# Nanobody mutations against an IrrE N-terminal-like domain-containing protein

Target, an IrrE N-terminal-like domain-containing protein (possibly one domain of it): MDLLKVGGMTYNVVIQEHFKAYDDDRNLWGYCDYEQQIIYIRESLSEQKKKQVLVHELTHAILHEVGYKEQDEELVSRFSIGLHQVLKDNPTLTFQS

Starting nanobody (VHH): QVQLQESGGGLVQAGGSLRLSCVASGRTSSVKSMVWFRQAPGKERKFVAAIEGGETHYAESVKGRFTISRDNAKNTVHLQMNSLKPEDTAVYYCHSFSLQKIRSYWGKGTQVTVSS

In silico complex, binder last:
């Protein structure tokens, strides 16, 4: 499955180098566009970093879809690092039947 | 790898119809979703429609006018565009994301121009 379902919404993931409408300083590694339901990940990142960025932006999408309109970027960053490691260390934590 | 090729663009009058196609080739067994985006001149690329596993999703601006469908036997996705408006003028791109590879695949785009 390559579309991501978040709280009943469907998000597209797009790998690209520049997110011009969302990133004027070109230092962003990723961006979550809630209106378009798109997660952007910077193309030049390593495969490992892209995966970490995906978990980071997915954390933003989850928080937005459950109703948090403002989000603490430091909390999201630290939480997503921890979450990513939990998922890597616990590959059966999907609760799939 | 996966290669995507769009076709079916062209010039059409407002109220008219076009049918776009996107053909996937290469390792198509890993292509589970197909997404149409469009980009108007000077604007950012925007979501139009997606299909995965028989489920379809549409941007609000195209609901009721555009229909996305898939022919798995030919690895082809179609976008039927009806009741076209000048604001539908854009380059239309097909896109697929592979979670396994963490990679985007893009077609080269096909121009759709809707005259008033």
């Amino acid at each position: 499955m390559d579309l991501l379902k978040v709280g009943g919404m469907t998000y597209n993931v797009v790998i690209q180098e520049h997110f011009k409408a969302y990133d004027d300083d070109r230092n962003l590694w990723g961006y979550c566009d809630y209106e378009q339901q798109i997660i952007y990940i910077r193309e030049s990142l390593s495969e490992q970093k892209k995966k970490q960025v995906l978990v980071h932006e997915l954390t933003h999408a989850i928080l937005h879809e459950v109703g948090y309109k403002e989000q603490d970027e430091e909390l999201v960053s630290r939480f997503s690092i921890g979450l990513h490691q939990v998922l890597k260390d616990n590959p059966t934590l999907t609760f799939q039947s | 790898q996966v290669q995507l090729q769009e076709s079916g663009g062209g010039l059409v009058q407002a109220g008219g119809s076009l049918r776009l196609s996107c053909v996937a080739s290469g390792r198509t067994s890993s292509v589970k979703s197909m997404v149409w985006f469009r980009q108007a001149p000077g604007k950012e690329r925007k979501f139009v429609a997606a299909i995965e596993g028989g489920e379809t999703h549409y941007a609000e601006s195209v609901k009721g006018r555009f229909t996305i469908s898939r022919d798995n036997a030919k690895n082809t996705v179609h976008l039927q565009m009806n009741s076209l408006k000048p604001e539908d003028t854009a380059v239309y791109y097909c896109h697929s994301f592979s979670l396994q590879k963490i990679r985007s695949y893009w077609g080269k785009g096909t121009q759709v121009t809707v005259s008033s």

The site comprised the target's N-terminal residues M1 to K5, a strand through T10 to I15, the region around Q36 and I38, and a helix bearing E47, K50 and K51. The binder's CDR1 and CDR2 met the N-terminus, its framework lay against target N12, V14, Q36 and I38, and CDR3 reached from target D2 across the strand to the helix.

All structures and binding changes described here were computed, and none was measured. Numbering is sequential along each chain rather than by an antibody scheme, and residues belong to the binder unless marked as the target's. Each candidate was compared with the parent sequence, the best design up to that point, and replaced it only if predicted binding improved.

## 1. S104->N

Predicted affinity was higher with S104->N in CDR3, and this candidate became the parent sequence. Like serine, asparagine hydrogen-bonded to the backbone of target I15 and packed against that residue. Its amide may fit the strand edge better, although the contacts here were unchanged. Elsewhere, E52 gained packing against target D2.

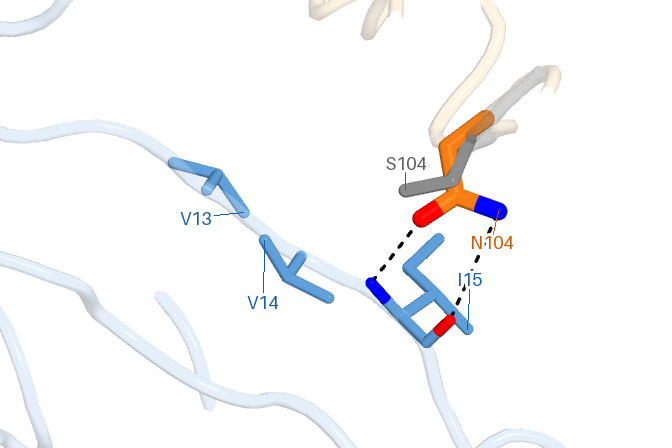
S104->N beside target V13, V14 and I15, with the old side chain gray, the new one orange and target residues blue. Throughout, dashed lines are the polar contacts of just the one model drawn; some don't hold up in repeat predictions, and the text doesn't count them.

## 2. N104->I

N104->I made predicted binding much weaker, and the model could no longer place the binder reliably. The isoleucine side chain cannot hydrogen-bond to the backbone of target I15, and its branched shape may also crowd the strand.

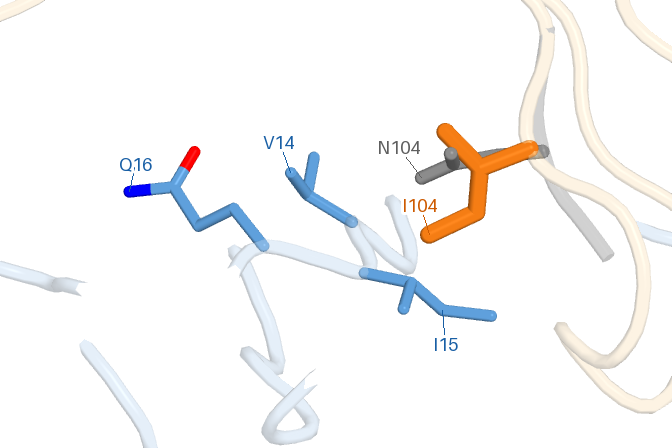
N104->I laid onto the earlier pose, with target V14, I15 and Q16.

## 3. H95->S

The CDR3 mutation H95->S was computed to be strongly unfavorable. Histidine had packed against target V14, whereas the shorter serine made no lasting contact, probably leaving a gap. F37 also lost target I38, and new backbone hydrogen bonds from F97 to target M1 and D2 did not compensate.

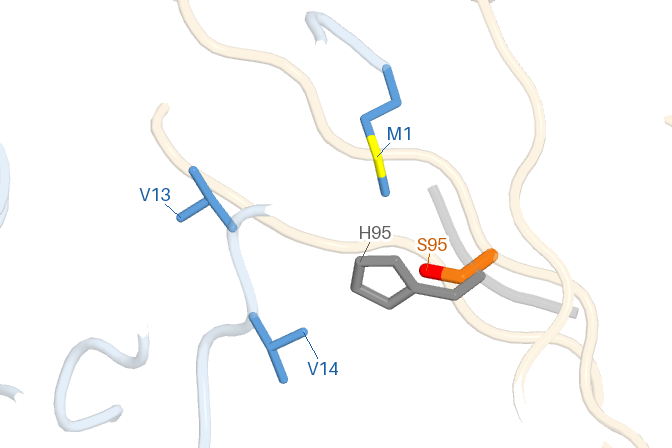
H95->S with target M1, V13 and V14.

## 4. S33->W/L99->N

With S33->W/L99->N, predicted affinity was far lower, and no dependable complex emerged. S33 in CDR1 had rested on target L3, while L99 in CDR3 had packed against target D2 and bonded to it through the backbone. Tryptophan may have been too large, or asparagine a poor replacement for leucine's packing.

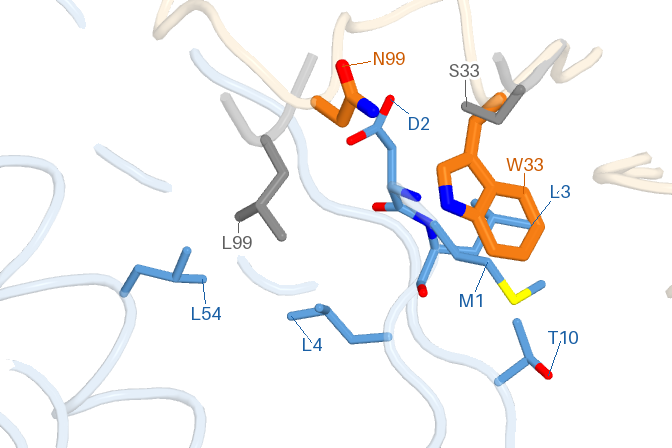
S33->W/L99->N laid onto the earlier pose, with target M1 to L4, T10 and L54.

## 5. S98->T

Predicted binding was much weaker after S98->T in CDR3. Serine had only grazed target D2; threonine made no persistent contact, and the binder shifted on the target. So slight a contact does not explain the loss, but the added methyl group may have altered the loop's shape.

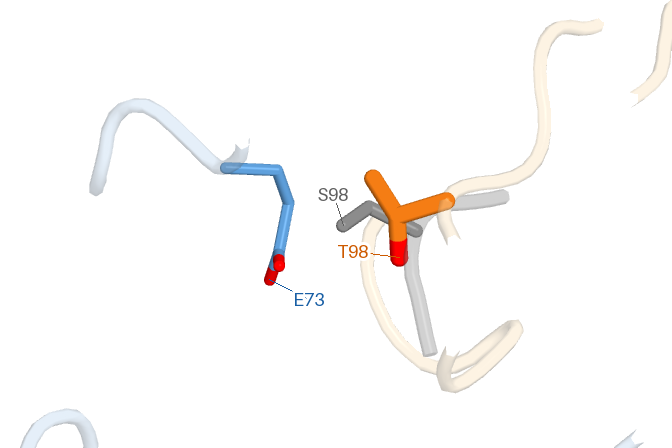
S98->T near target E73, with the old binder laid onto the new pose.

## 6. S30->R/E52->Y/F97->W

S30->R/E52->Y/F97->W gave a large drop in predicted affinity and left the binding pose uncertain. E52 in CDR2 had hydrogen-bonded to the backbone of target D2 and L3, despite the nearby negative charge of target D2. F97 had packed on target V13 and I15, and S30 was peripheral. Losing the carboxylate or enlarging the ring could each have been responsible.

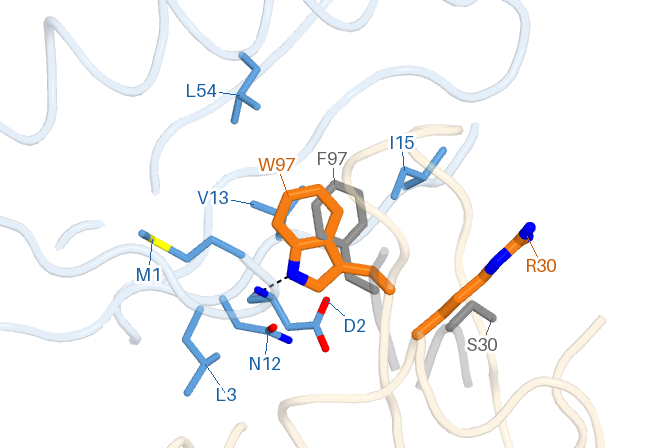
S30->R and F97->W with target M1 to L3, N12, V13, I15 and L54.

## 7. I102->E

I102->E in CDR3 was computed to be highly unfavorable, with no well-defined complex. Isoleucine had packed against target K50 and K51. Although glutamate might seem a natural partner for lysines, the result suggests that the useful contact was with their hydrocarbon stems. Target E47 could also repel an acid here.

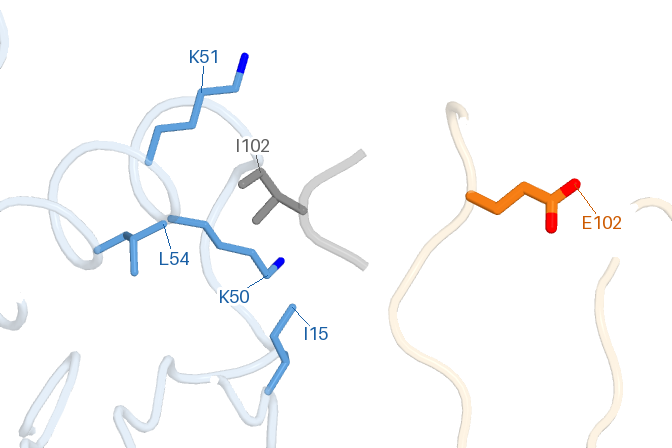
I102->E laid onto the earlier pose, with target I15, K50, K51 and L54.

## 8. F97->Y/L99->Y/R103->Q

Predicted affinity fell sharply for F97->Y/L99->Y/R103->Q, all in CDR3. Y97 kept target V13 and I15 and also touched target D2. Y99 retained the backbone bond to target D2 but packed on target L54 instead, while position 103 stayed marginal. Framework W106 lost target V14, suggesting that the larger side chains disturbed the fit along the strand.

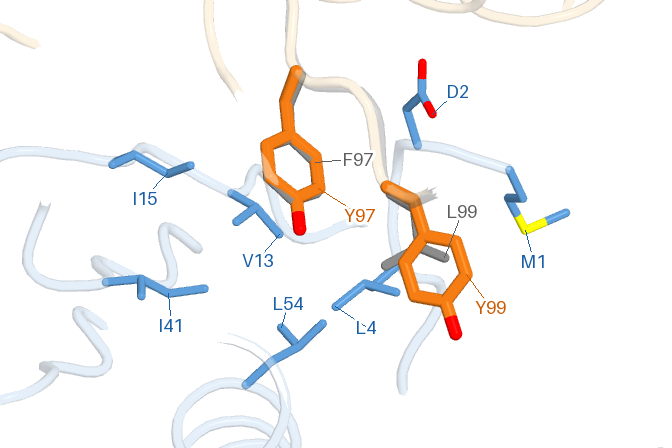
F97->Y/L99->Y with target M1, D2, L4, V13, I15, I41 and L54.

## 9. V35->L/F97->I/R103->E

For V35->L/F97->I/R103->E, predicted binding was far weaker. All three positions kept their partners: target N12 for L35 in CDR1, target V13 and I15 for I97, and a glancing touch of target I15 for E103. L99 and I102 even gained nonpolar contacts, while E52 lost packing on target D2. These changes offer no clear explanation.

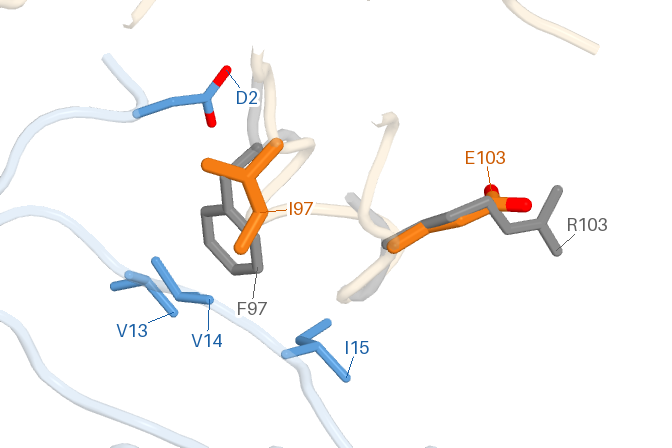
F97->I and R103->E with target D2, V13, V14 and I15.

## 10. H57->Y

H57->Y in CDR2 left predicted affinity about the same, so the parent sequence was retained. Histidine had packed on and hydrogen-bonded to target T10. Tyrosine lost that bond but packed on both target L3 and T10, possibly an even exchange.

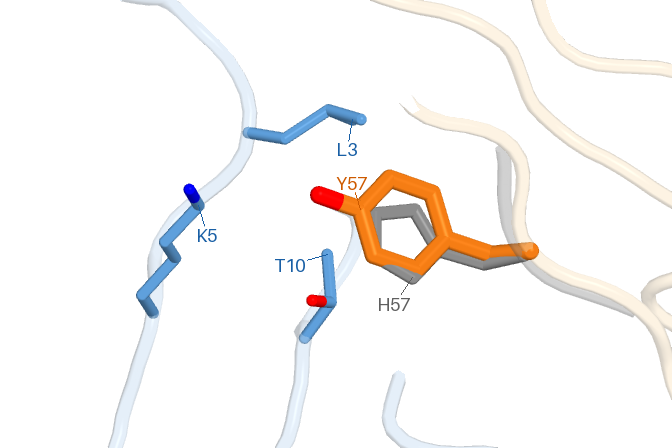
H57->Y with target L3, K5 and T10.

## 11. S30->D/F97->Y/S98->D

The combination S30->D/F97->Y/S98->D was computed to be very unfavorable. D30 remained peripheral and Y97 kept target V13 and I15, but D98 brought a negative charge close to target D2. E52 and L99 stopped packing on that residue, and H95 lost target V14. Repulsion is a plausible cause, although the tyrosine may have contributed.

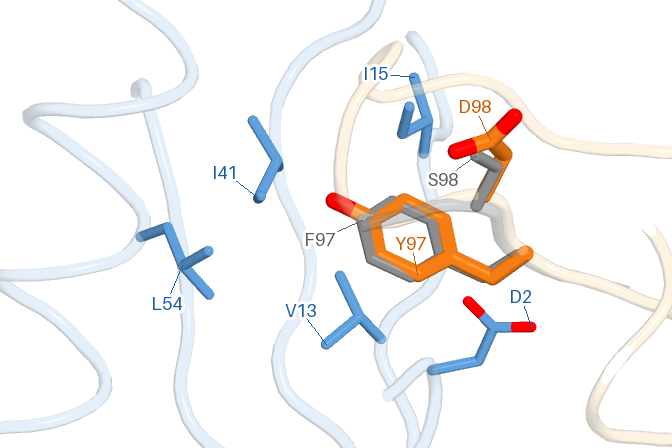
F97->Y/S98->D with target D2, V13, I15, I41 and L54.

## 12. S33->L/G53->K

Predicted binding was stronger with S33->L/G53->K, which became the new parent sequence. Serine had packed only on target L3, whereas leucine covered target D2 as well. K53 in CDR2 brushed target M1, where glycine had made no regular contact. The gain came despite K32 losing target D2, E52 no longer packing on target L3, and H57 losing its hydrogen bond to target T10. Fuller packing of the N-terminus may explain it, but neither mutation was tested alone.

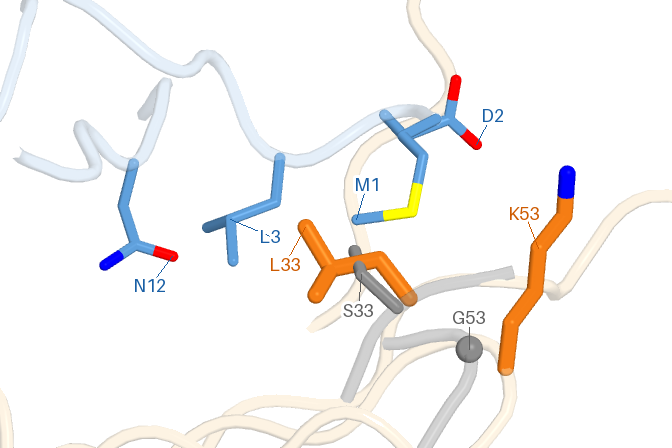
S33->L/G53->K with target M1, D2, L3 and N12.

## 13. V31->L

V31->L in CDR1 made no appreciable difference to predicted binding and was not carried forward. Neither side chain engaged the target consistently, so the extra carbon presumably had nothing to pack against.

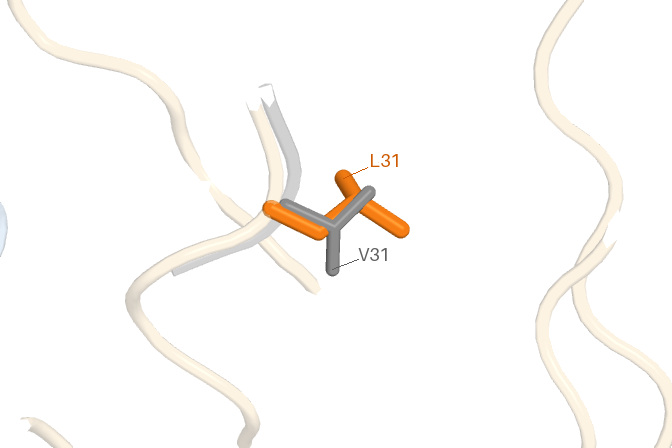
V31->L, with no target residue close enough to be drawn.

## 14. L99->Y/I102->K

Predicted affinity was much lower for L99->Y/I102->K, and the binder's placement became unreliable. L99 had held target D2, and I102 had packed on target E47, K50 and K51. A lysine there would face two like charges and give up compact nonpolar packing, although Y99 may share the blame.

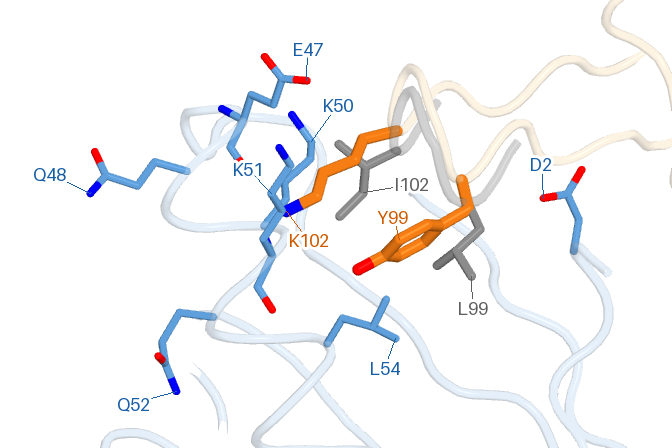
L99->Y/I102->K laid onto the earlier pose, with target D2, E47, Q48, K50 to Q52 and L54.

## 15. H57->P/Q100->E/R103->K

H57->P/Q100->E/R103->K was computed to be roughly neutral, and the parent sequence stayed in place. Proline packed on target L3 and T10 as histidine had, suggesting that an aromatic ring was unnecessary. In CDR3, positions 100 and 103 only skimmed target D2 and I15, respectively, both before and after.

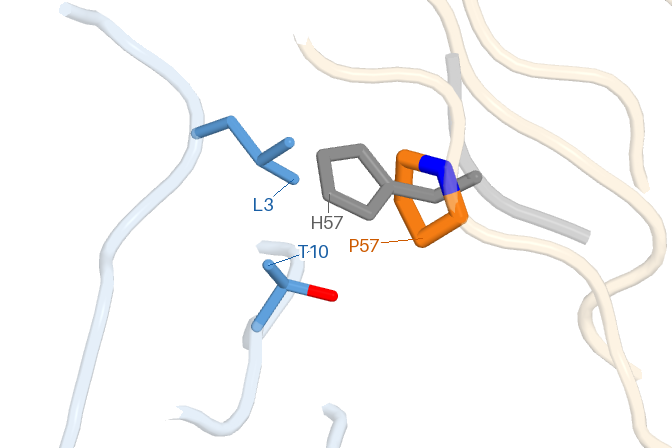
H57->P with target L3 and T10.

## 16. L99->H/N104->F

L99->H/N104->F weakened predicted binding greatly and yielded no trustworthy pose. The mutations replaced residues anchored to target D2 and I15. Phenylalanine cannot reproduce asparagine's side-chain hydrogen bond, which fits the isoleucine result, but the effect of H99 could not be separated.

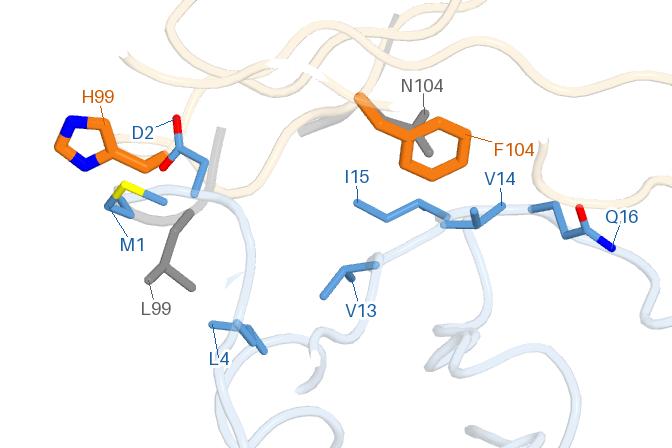
L99->H/N104->F laid onto the earlier pose, with target M1, D2, L4 and V13 to Q16.

## 17. E55->D/N104->Y

With E55->D/N104->Y, predicted binding was far weaker, and the complex was poorly defined. E55 in CDR2 had formed a salt bridge with target K5, which the shorter aspartate might not reach. Tyrosine's hydroxyl probably lay too far out to replace the bond from N104 to target I15.

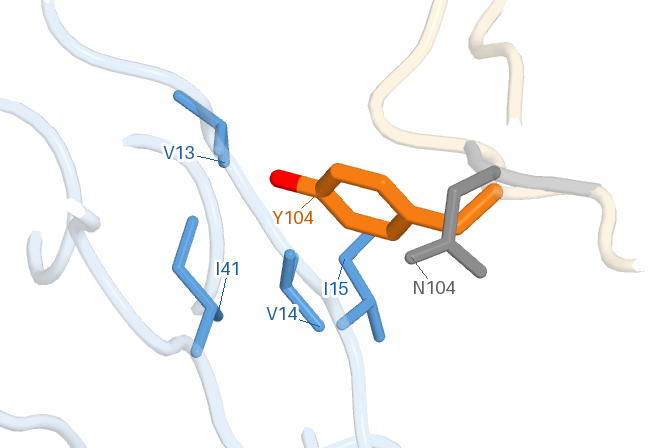
N104->Y laid onto the earlier pose, with target V13, V14, I15 and I41.

## 18. H57->S/K101->Y/N104->Q

A large loss of predicted affinity followed H57->S/K101->Y/N104->Q, with no convincing pose. H57 had packed on target L3 and T10, while K101 in CDR3 had hardly reached target E47. Glutamine keeps asparagine's amide but is one carbon longer, so length may matter as well as polarity beside target I15. The other mutations leave that unproven.

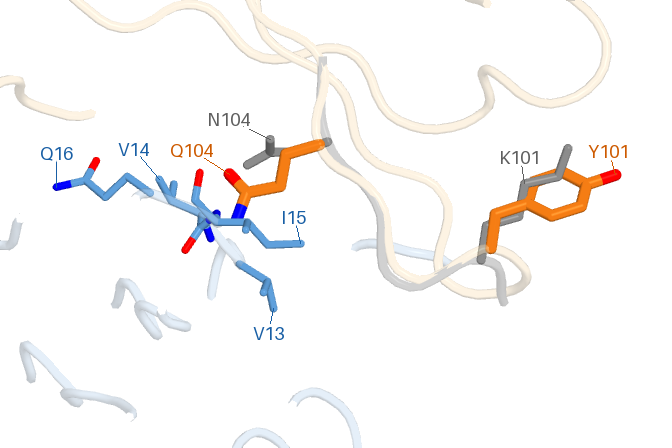
K101->Y/N104->Q laid onto the earlier pose, with target V13 to Q16.

## 19. S30->D/H57->P/Q100->E

S30->D/H57->P/Q100->E was computed to be favorable and was carried forward. P57 preserved the packing on target L3 and T10, E100 remained marginal, and D30 lightly touched target D2, which serine had not steadily reached. The contacts do not explain the gain. Candidate 15 shared P57 and E100 and was neutral, which points toward D30, but it also carried K103, so the effect was not isolated.

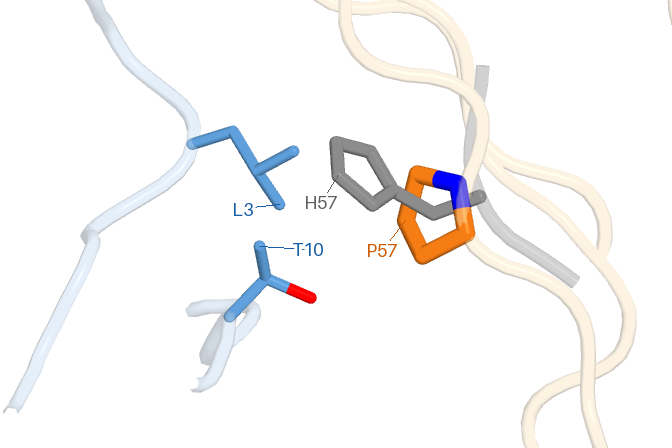
H57->P with target L3 and T10.

## Final design

Candidate 19 was the best overall, with a confidently modelled interface and much higher predicted affinity than the starting nanobody. It carried S30->D/S33->L/G53->K/H57->P/Q100->E/S104->N.

Final sequence: QVQLQESGGGLVQAGGSLRLSCVASGRTSDVKLMVWFRQAPGKERKFVAAIEKGETPYAESVKGRFTISRDNAKNTVHLQMNSLKPEDTAVYYCHSFSLEKIRNYWGKGTQVTVSS

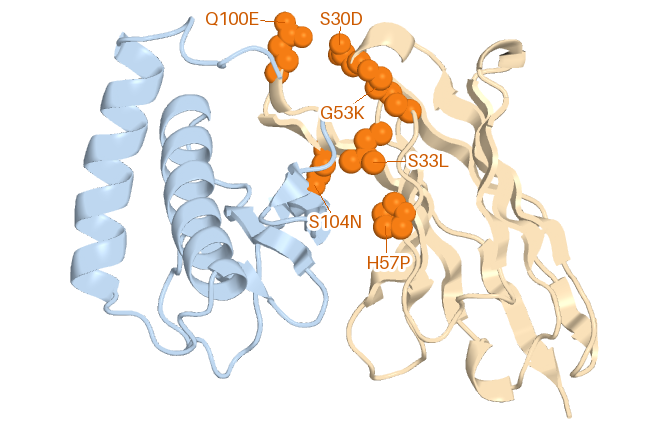
The final complex, with the target pale blue, the binder pale orange and the side chains that differ from the start as orange spheres.

## What the predictions favor

Along the target's strand, the predictions favor a short hydrogen-bonding side chain at binder position 104, with asparagine ahead of serine, facing the backbone of target I15. They support keeping the surrounding packing: F97 on target V13 and I15, F37 and W106 on target V14, and V35 and F47 on target N12. Histidine was preferred to serine at 95, although it was not among the final contacts. Against the target's helix, nonpolar I102 was preferred to a charged residue.

At the target's N-terminus, the favored arrangement combined L33 with K53, kept L99 on target D2, and preserved the backbone-directed hydrogen bonds of E52 and the salt bridge from E55 to target K5. Position 57 accepted histidine, tyrosine or proline against target L3 and T10.

The clearest changes to avoid, each predicted to be costly on its own, were isoleucine at 104, glutamate at 102, serine at 95 and threonine at 98. Every candidate that replaced F97 or L99, put a larger residue at 104 than asparagine, or placed an acid at 98 also fared badly, though mostly alongside other mutations.